# Edits to a minibinder against inosose dehydratase

The target was a bacterial inosose dehydratase.

Target sequence: MAIGIGINLEFVRHADKPFEYGVRKAAELGYEFVEPCVATGRDLLAEAGYYHMLSMEEDPLAYRATLDELGLKVSGLSAHSPLMKPEVAVPYLTQAIRWAADIGAPVVNTDEGQKWPWVESDEEAFALMRYTLKRVLPVAERHGIHIGLEPHQIYTTKLDTFLKLLKLYPSPMLKVNFDTGNCFLAGNDPVEFLEAVAEHVVHVHAKDIAYEHAEAERGKVTGTPVGCACGDGLIDWHAVVRVLRRVGFNGVLSVECGTEEQAARSIAYLRKVLAEA

Starting binder: RESAEQKRERRRRIKIAALRILLRLVDDPETRARIEALLAAVQAGDEEVYGEVNDAVDRFLYANPEKAFEFLEALSQFLSENGVDQFVFFHFN

Backbone model:
């Protein structure tokens, strides 16, 4: 069983480079998988400063052809959605699932999104999220696409509410995209959290957190958009890989870093960890 | 259908709008000074700071999950005034 190494295309967002640049750079650096970030509402958001992001109004088969030319596979789509706002999340995730099937991504990754002022209790939040999952998960089942729930915001960064979300609307397609860095920054022990959900993990956001960043923000934030290079921070990657291997994980470690140098350092380090663990 | 130049100018306007919205929501003087420097740079046409603009927005949203609504609503209003007819939920990893 082989764990793959991929990269979230967000690694070029700080250099403000487009998708085509990002995938060519990922191939040059030796990555086998990429994780595109997707948006709806056409162009505007992608043009606003997430130049690496793809609009789901575009034809996914054109992007698949580019990836095939480069010998790259898609590990998943980064498709964060406001689960508590069904009128947005249901059509967005439905589109992402269909798009994923066409581009060859086995997983659509999301969190619960921001809590809105009109959601006045946890009970209301979970009722809204259950409705979204009820509408989305049958589509995921029909297409054979996993939904990867990610530690990210309020409910997904606390183990008890995370586990409640996983059972909120039972489906074999509701799984876990484990984000190591967000989990850590939110105040958890990421290995302990991972052990509690490991049998459900189908995708990993390999995000490392530097000591200085942790010192400033751990316990005060729900996460960070990108981490430092894997191996330059505080995440115990050997322990993470051992847990994943114990449960037979054969998915992708998708690196979440902010620069091309960090991307190069991360794949070299993760190859070493995979060889040693 | 927008030209490449029109897309570039619209992108710049959106970065300016995002920074101005942040200035309405951030009280810390040191953080405000950094945002003001970014705004001046973007207004002067410096596209090399766009990554830092993205960071400023994303870090605010991660640090203020209960307060992020005001930013997202303000940006959604700006996008609506610039031809997007529906609320666009702003995503970041």
């Amino acid at each position: 069983m082989a764990i793959g190494i991929g990269i979230n295309l967000e690694f070029v967002r700080h250099a403000d480079k487009p998708f085509e640049y990002g995938v060519r750079k990922a191939a040059e650096l030796g990555y086998e998988f990429v994780e595109p970030c997707v948006a709806t509402g056409r162009d505007l958001l992608a043009e606003a400063g997430y130049y690496h992001m793809l609009s789901m109004e575009e034809d996914p088969l054109a992007y698949r052809a580019t990836l095939d030319e480069l010998g790259l596979k898609v590990s998943g789509l980064s498709a964060h959605s406001p689960l508590m706002k069904p009128e947005v999340a249901v059509p967005y995730l439905t589109q992402a699932i269909r798009w994923a099937a066409d581009i060859g991504a086995p997983v659509v990754n999301t969190d619960e999104g921001q809590k809105w002022p009109w959601v006045e209790s946890d009970e209301e939040a979970f009722a809204l999220m259950r409705y979204t999952l009820k509408r989305v998960l049958p589509v995921a089942e029909r297409h054979g696409i996993h939904i990867g729930l990610e530690p990210h915001q309020i409910y997904t960064t606390k183990l008890d509410t995370f586990l409640k979300l996983l059972k909120l609307y039972p489906s074999p397609m509701l799984k876990v995209n484990f984000d190591t860095g967000n989990c850590f920054l939110a105040g958890n022990d990421p290995v302990e959290f991972l052990e509690a959900v490991a049998e459900h993990v189908v995708h990993v956001h390999a995000k490392d957190i530097a000591y200085e960043h942790a010192e400033a923000e751990r316990g005060k934030v729900t996460g960070t958009p990108v981490g430092c290079a894997c191996g330059d921070g505080l995440i115990d990657w050997h322990a993470v890989v051992r847990v994943l291997r114990r449960v037979g994980f054969n998915g992708v470690l998708s690196v979440e870093c902010g620069t091309e140098e960090q991307a190069a350092r991360s794949i070299a380090y993760l190859r070493k960890v995979l060889a040693e663990a | 259908r927008e030209s490449a130049e029109q897309k570039r100018e619209r992108r710049r306007r959106i970065k300016i709008a995002a920074l101005r919205i942040l200035l309405r929501l951030v009280d810390d003087p040191e953080t405000r000074a950094r945002i003001e420097a970014l705004l001046a740079a973007v207004q002067a046409g410096d596209e090399e700071v766009y990554g830092e603009v993205n960071d400023a927005v994303d870090r605010f949203l991660y640090a203020n999950p209960e307060k992020a609504f005001e930013f997202l609503e303000a940006l959604s209003q700006f996008l609506s005034e610039n031809g997007v007819d529906q609320f666009v939920f702003f995503h970041f990893n």

All structures and outcomes here were computed, and no affinity was measured.

## F69V + H91F

Given F69V + H91F, the binder was predicted to bind about as well as the starting design. In the binder's fourth helix, F69 had lain against target W116, P117 and W118. The smaller valine kept the first two and exchanged W118 for target Q114. In the C-terminal tail, H91 had rested on target H80, which phenylalanine only grazed. The edits were not kept.

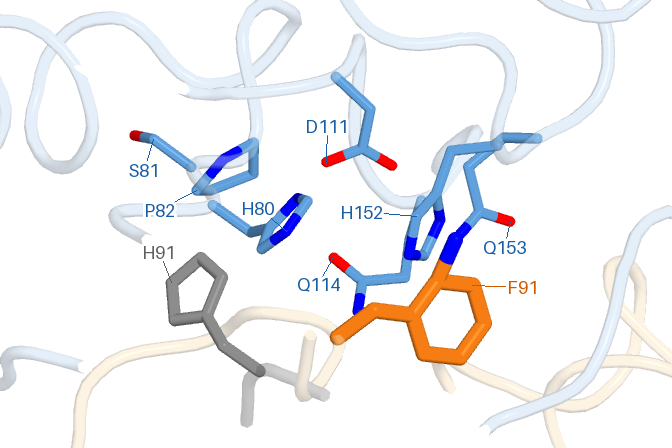
H91F near target H80, Q114, H152 and Q153, with the old side chain gray, the new one orange and target residues blue. Throughout, dashed lines are the polar contacts of just the one model drawn; the text follows the consensus of the predictions, so the two can differ.

## L79N + F90M

When L79N + F90M was made, predicted binding stayed roughly level. Polar N79, in the fourth helix, met target L44 as leucine had, suggesting that this contact did not require a hydrophobic partner. In the tail, F90 had touched target L45, whereas methionine lay against target Q114. The running best was unchanged.

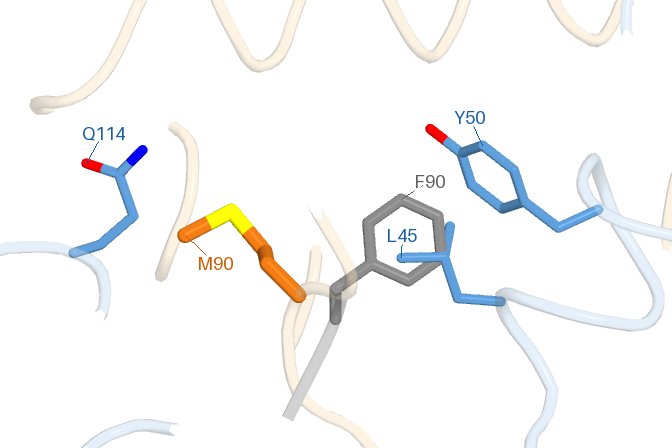
F90M with target L45, Y50 and Q114.

## N54M + L79Y

N54M + L79Y made for an essentially unchanged binder in the predictions. In the third helix, N54 had hydrogen-bonded to target R13 and G49. Methionine gave up those bonds and nestled against target L45, G49 and Y50, possibly an even trade of polar for nonpolar contact. Binder Y79 still reached target L44. Neither edit was retained.

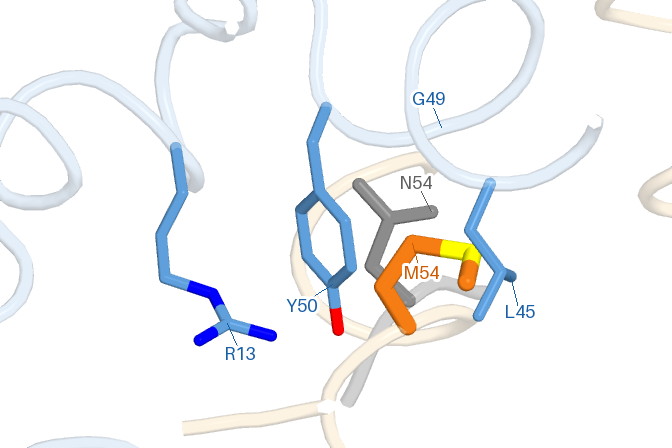
N54M with target R13, L45, G49 and Y50.

## F69Y + L79I

With F69Y + L79I, the binder was expected to bind no differently. Binder Y69 covered the same target W116–W118 patch as phenylalanine, and I79 stayed on target L44, as might be expected of conservative replacements. Binder D55 and D85 gained salt bridges to target R13 and R42 without a net benefit. The starting design remained the running best.

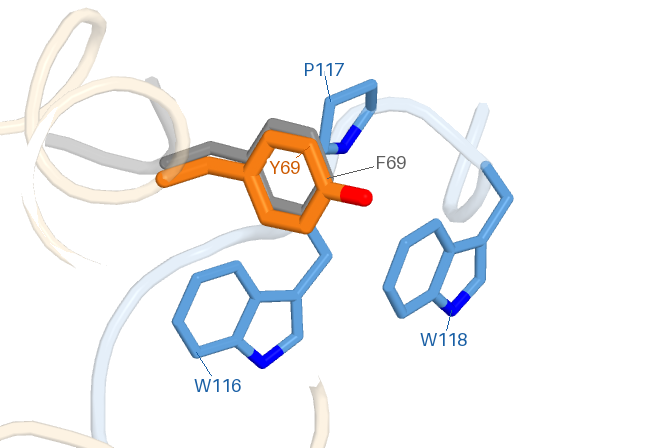
F69Y beside target W116, P117 and W118.

## Y62K + N93Y

When Y62K + N93Y was made, predicted binding worsened, and the mutant could not be placed confidently on the target. In the third helix, Y62 had lain along target T222–P225 and hydrogen-bonded to target H152 and T224. The terminal N93 had bonded to target E10, S78, H80 and E256. Losing a flat ring or crowding a polar pocket could each have been responsible. Both edits were dropped.

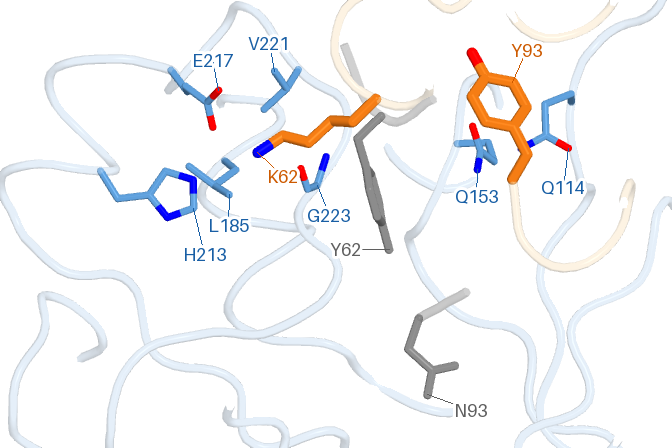
N93Y and Y62K laid onto the earlier design's pose, with target Q114, Q153, L185, H213, E217, V221 and G223.

## A18R

A18R made for a better predicted binder. In the first helix, alanine had made no consistent contact with the target. Arginine reached target A48, hydrogen-bonding to its backbone and to target Y50. Its length and hydrogen-bond donors probably recruited an unused position, although binder N54 and Y62 lost bonds to target R13 and H152, respectively. This mutant became the running best.

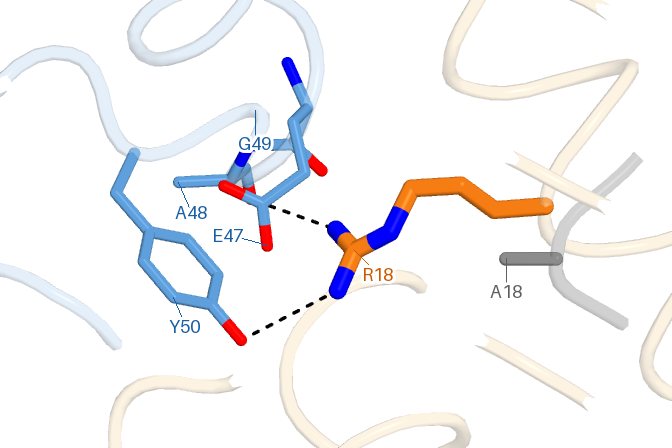
A18R with target E47, A48, G49 and Y50.

## Y50R

Given Y50R, the binder was predicted to bind worse. Binder Y50, in the third helix, had rested against target D16. Arginine did too, but formed no salt bridge despite the opposite charges, and binder F89 lost touch with target H80. The ring may have fitted this surface better, though the contacts did not settle the cause. Tyrosine was retained.

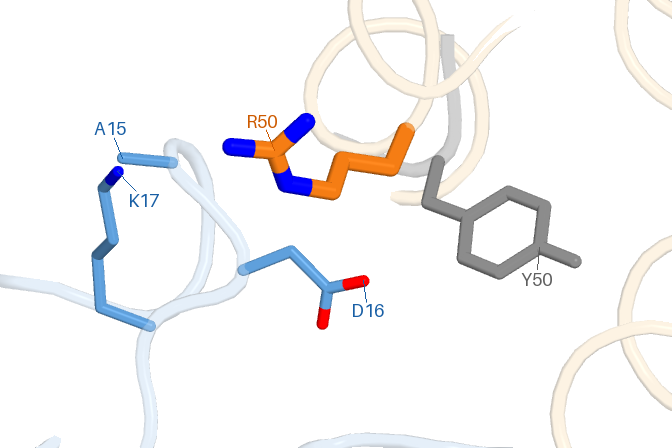
Binder edit Y50R beside target A15, D16 and K17.

## F92N

When F92N was made, the binder was expected to bind about equally well. In the tail, F92 had leaned on target P225 and bonded through its backbone to target H152. Asparagine merely brushed target R13 and Y50, while binder N54 regained a bond to the target G49 backbone. The ring appeared dispensable in this setting, but the edit was not adopted.

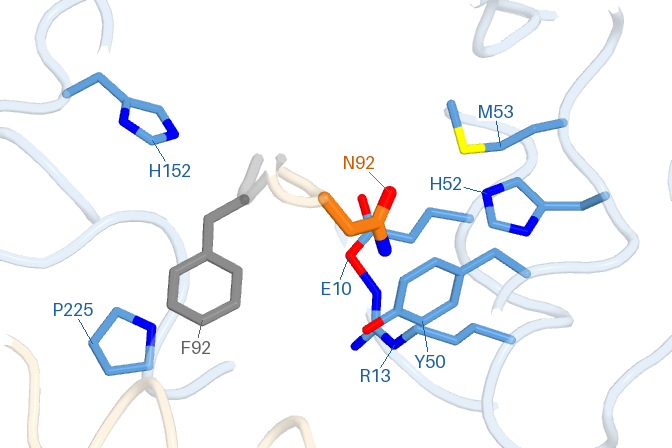
F92N among target E10, R13, Y50, H152 and P225.

## K15F + D55L

K15F + D55L improved predicted binding. In the first helix, K15 had formed a salt bridge with target D16 and a hydrogen bond to the target G49 backbone, whereas phenylalanine only skimmed target A48. In the third helix, L55 kept the packing of D55 against target H14 without its hydrogen bond. The pose shifted, and binder D58 now bonded to that histidine. The new seating may have mattered more than either side chain's own contacts. Both edits were carried forward.

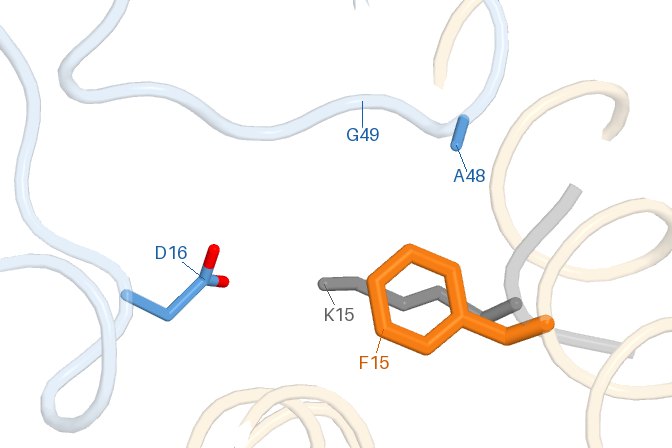
K15F near target D16, A48 and G49.

## H91Q

With H91Q, the binder was predicted to bind much as before. Binder H91 had by now only a marginal contact with target H80. Glutamine hydrogen-bonded to target Y92 and the target V38 backbone, and touched target M53. The cost of removing water from its amide may have cancelled the value of these bonds. The running best stood.

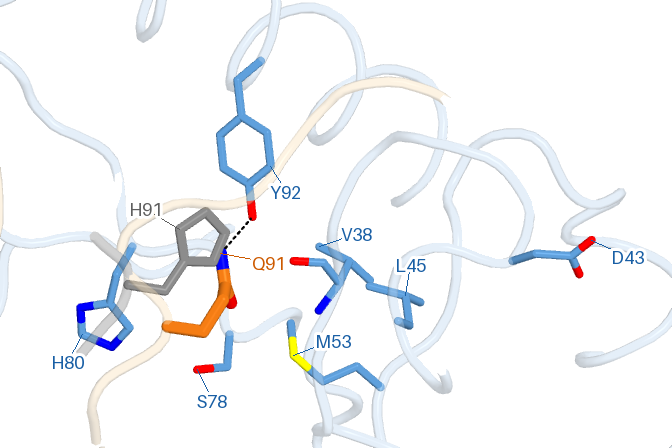
H91Q with target V38, M53, H80 and Y92.

## H91M + N93S

When H91M + N93S was made, predicted binding improved. Binder M91 settled against target M53 and H80, where flexible, nonpolar methionine plausibly fitted better than histidine. Binder N93 had been only loosely near target H80 and H152. The smaller serine hydrogen-bonded to target E10 and, through its backbone, to target H152 and K207. The tail seemed better anchored, though neither edit was tested alone. Both entered the running best.

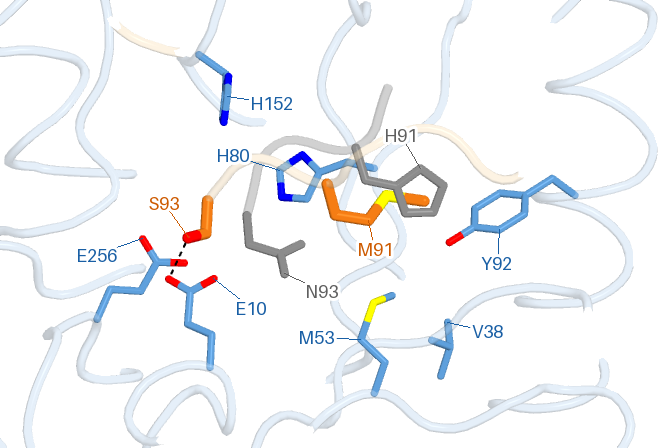
N93S and H91M with target E10, V38, M53, H80, Y92, H152 and E256.

## A74G + S80R

A74G + S80R made for a better binder in the predictions. Both positions lay in the fourth helix, and neither steadily touched the target before or after editing. Elsewhere, binder Q86 gained a hydrogen bond to the target T40 backbone, and binder R10 lost its packing on target E47. The contacts did not explain the gain, which was presumably indirect. Both edits were kept.

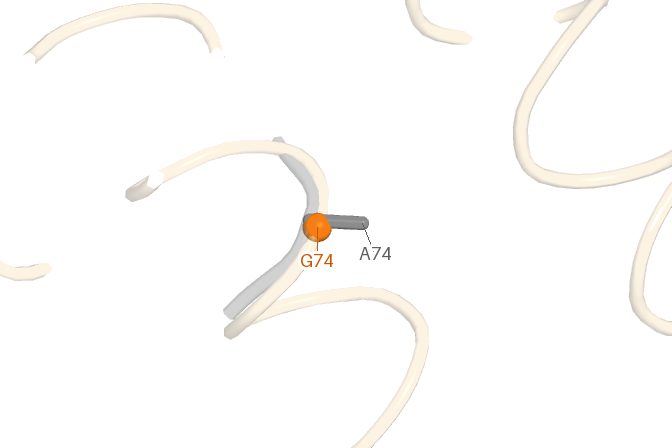
A74G, with no target residue close enough to be drawn.

## F15Y + Y62F

Given F15Y + Y62F, the binder was expected to bind worse. Binder Y15 sat on target G49, as F15 now did, and F62 kept the contacts of Y62 with target G223–P225 while adding H152. However, binder R18 and D58 lost their hydrogen bonds to target Y50, and R18 approached the like-charged target R13. That disturbance offered a likelier explanation than lost ring packing. The edits were discarded.

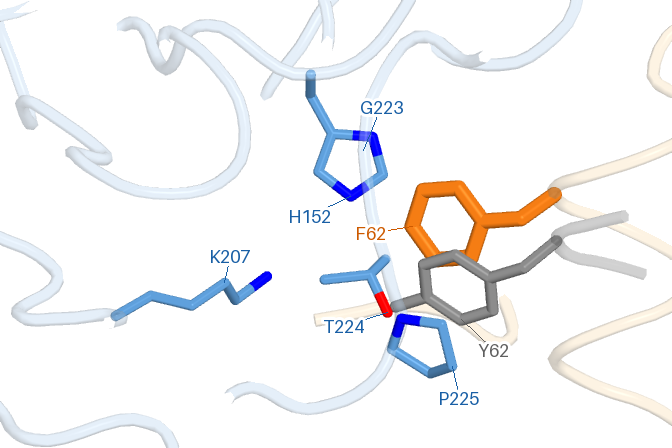
Y62F with target H152, K207, G223, T224 and P225.

## G51A + F69A

When G51A + F69A was made, predicted binding became far worse. Binder G51, in the third helix, had lain close to target R13–D16, so even a methyl group may have disturbed the fit. Binder A69 kept target W116 but no longer reached P117 or W118. Binder Y50 also left target D16, and binder R18 lost its bond to target Y50. Valine had been tolerated at position 69, so either alanine was too small there, G51A was harmful, or both. The running best was retained.

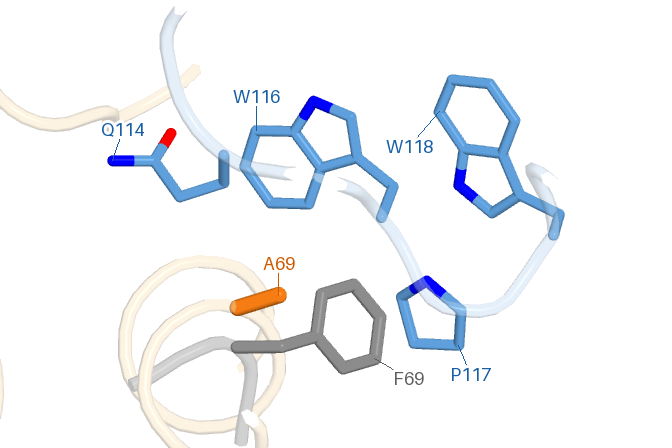
F69A beside target Q114, W116, P117 and W118.

## F15Y + Q86L

F15Y + Q86L made for a worse predicted binder. In the tail, L86 traded glutamine's hydrogen bond to the target T40 backbone for contact with target L45. Binder Y15 again rested on target G49, and binder R18 again lost target Y50 and neared target R13. This repeated pattern cast suspicion on the added hydroxyl at position 15, although F15Y was never tested alone. Neither edit was kept.

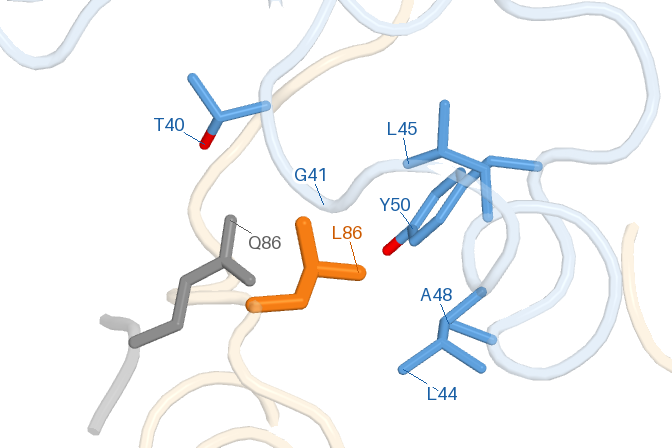
Q86L with target T40, G41, L44, L45, A48 and Y50.

## The final design

The overall best carried K15F + A18R + D55L + A74G + S80R + H91M + N93S. It was predicted to bind far better than the starting design, with a confidently modelled interface.

Final binder: RESAEQKRERRRRIFIARLRILLRLVDDPETRARIEALLAAVQAGDEEVYGEVNLAVDRFLYANPEKAFEFLEGLSQFLRENGVDQFVFFMFS

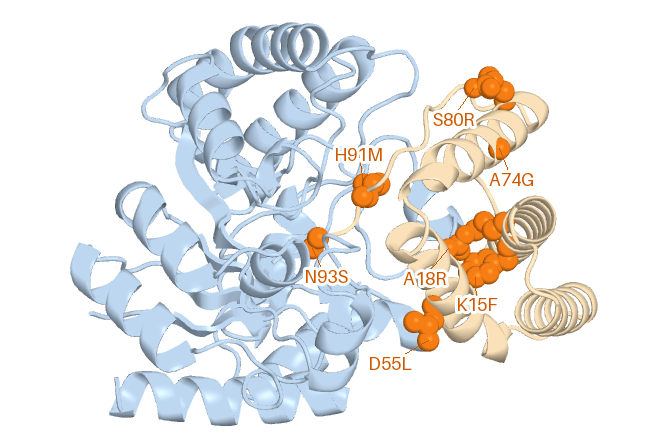
The final complex, with the target pale blue, the binder pale orange and side chains that differ from the start as orange spheres.

## What the target wants from a binder

The predictions favored a first helix lying along target E47–G49, with phenylalanine at binder position 15 and a long hydrogen-bond donor, R18, reaching target Y50. A18R was the only gain traced to a single edit, and its bond to target Y50 disappeared in several mutants predicted to bind worse.

In the binder's third helix, they favored tyrosine at 50, glycine at 51, leucine at 55 against target H14, and tyrosine at 62 along target G223–P225. Binder D58, never edited, paired with target R13. In the fourth helix, position 69 accepted an aromatic residue or valine against target W116 and P117, while position 79 tolerated varied side chains. G74 and R80 were favored together without touching the target.

In the binder's tail, the preferred residues were a polar Q86 bonding to target T40, a nonpolar M91 against target M53, and a small, polar S93 near target H152, K207 and E256.

The predictions argued against Y50R and, less specifically because they came in pairs, against F15Y with Y62F or Q86L, Y62K + N93Y, and especially G51A + F69A.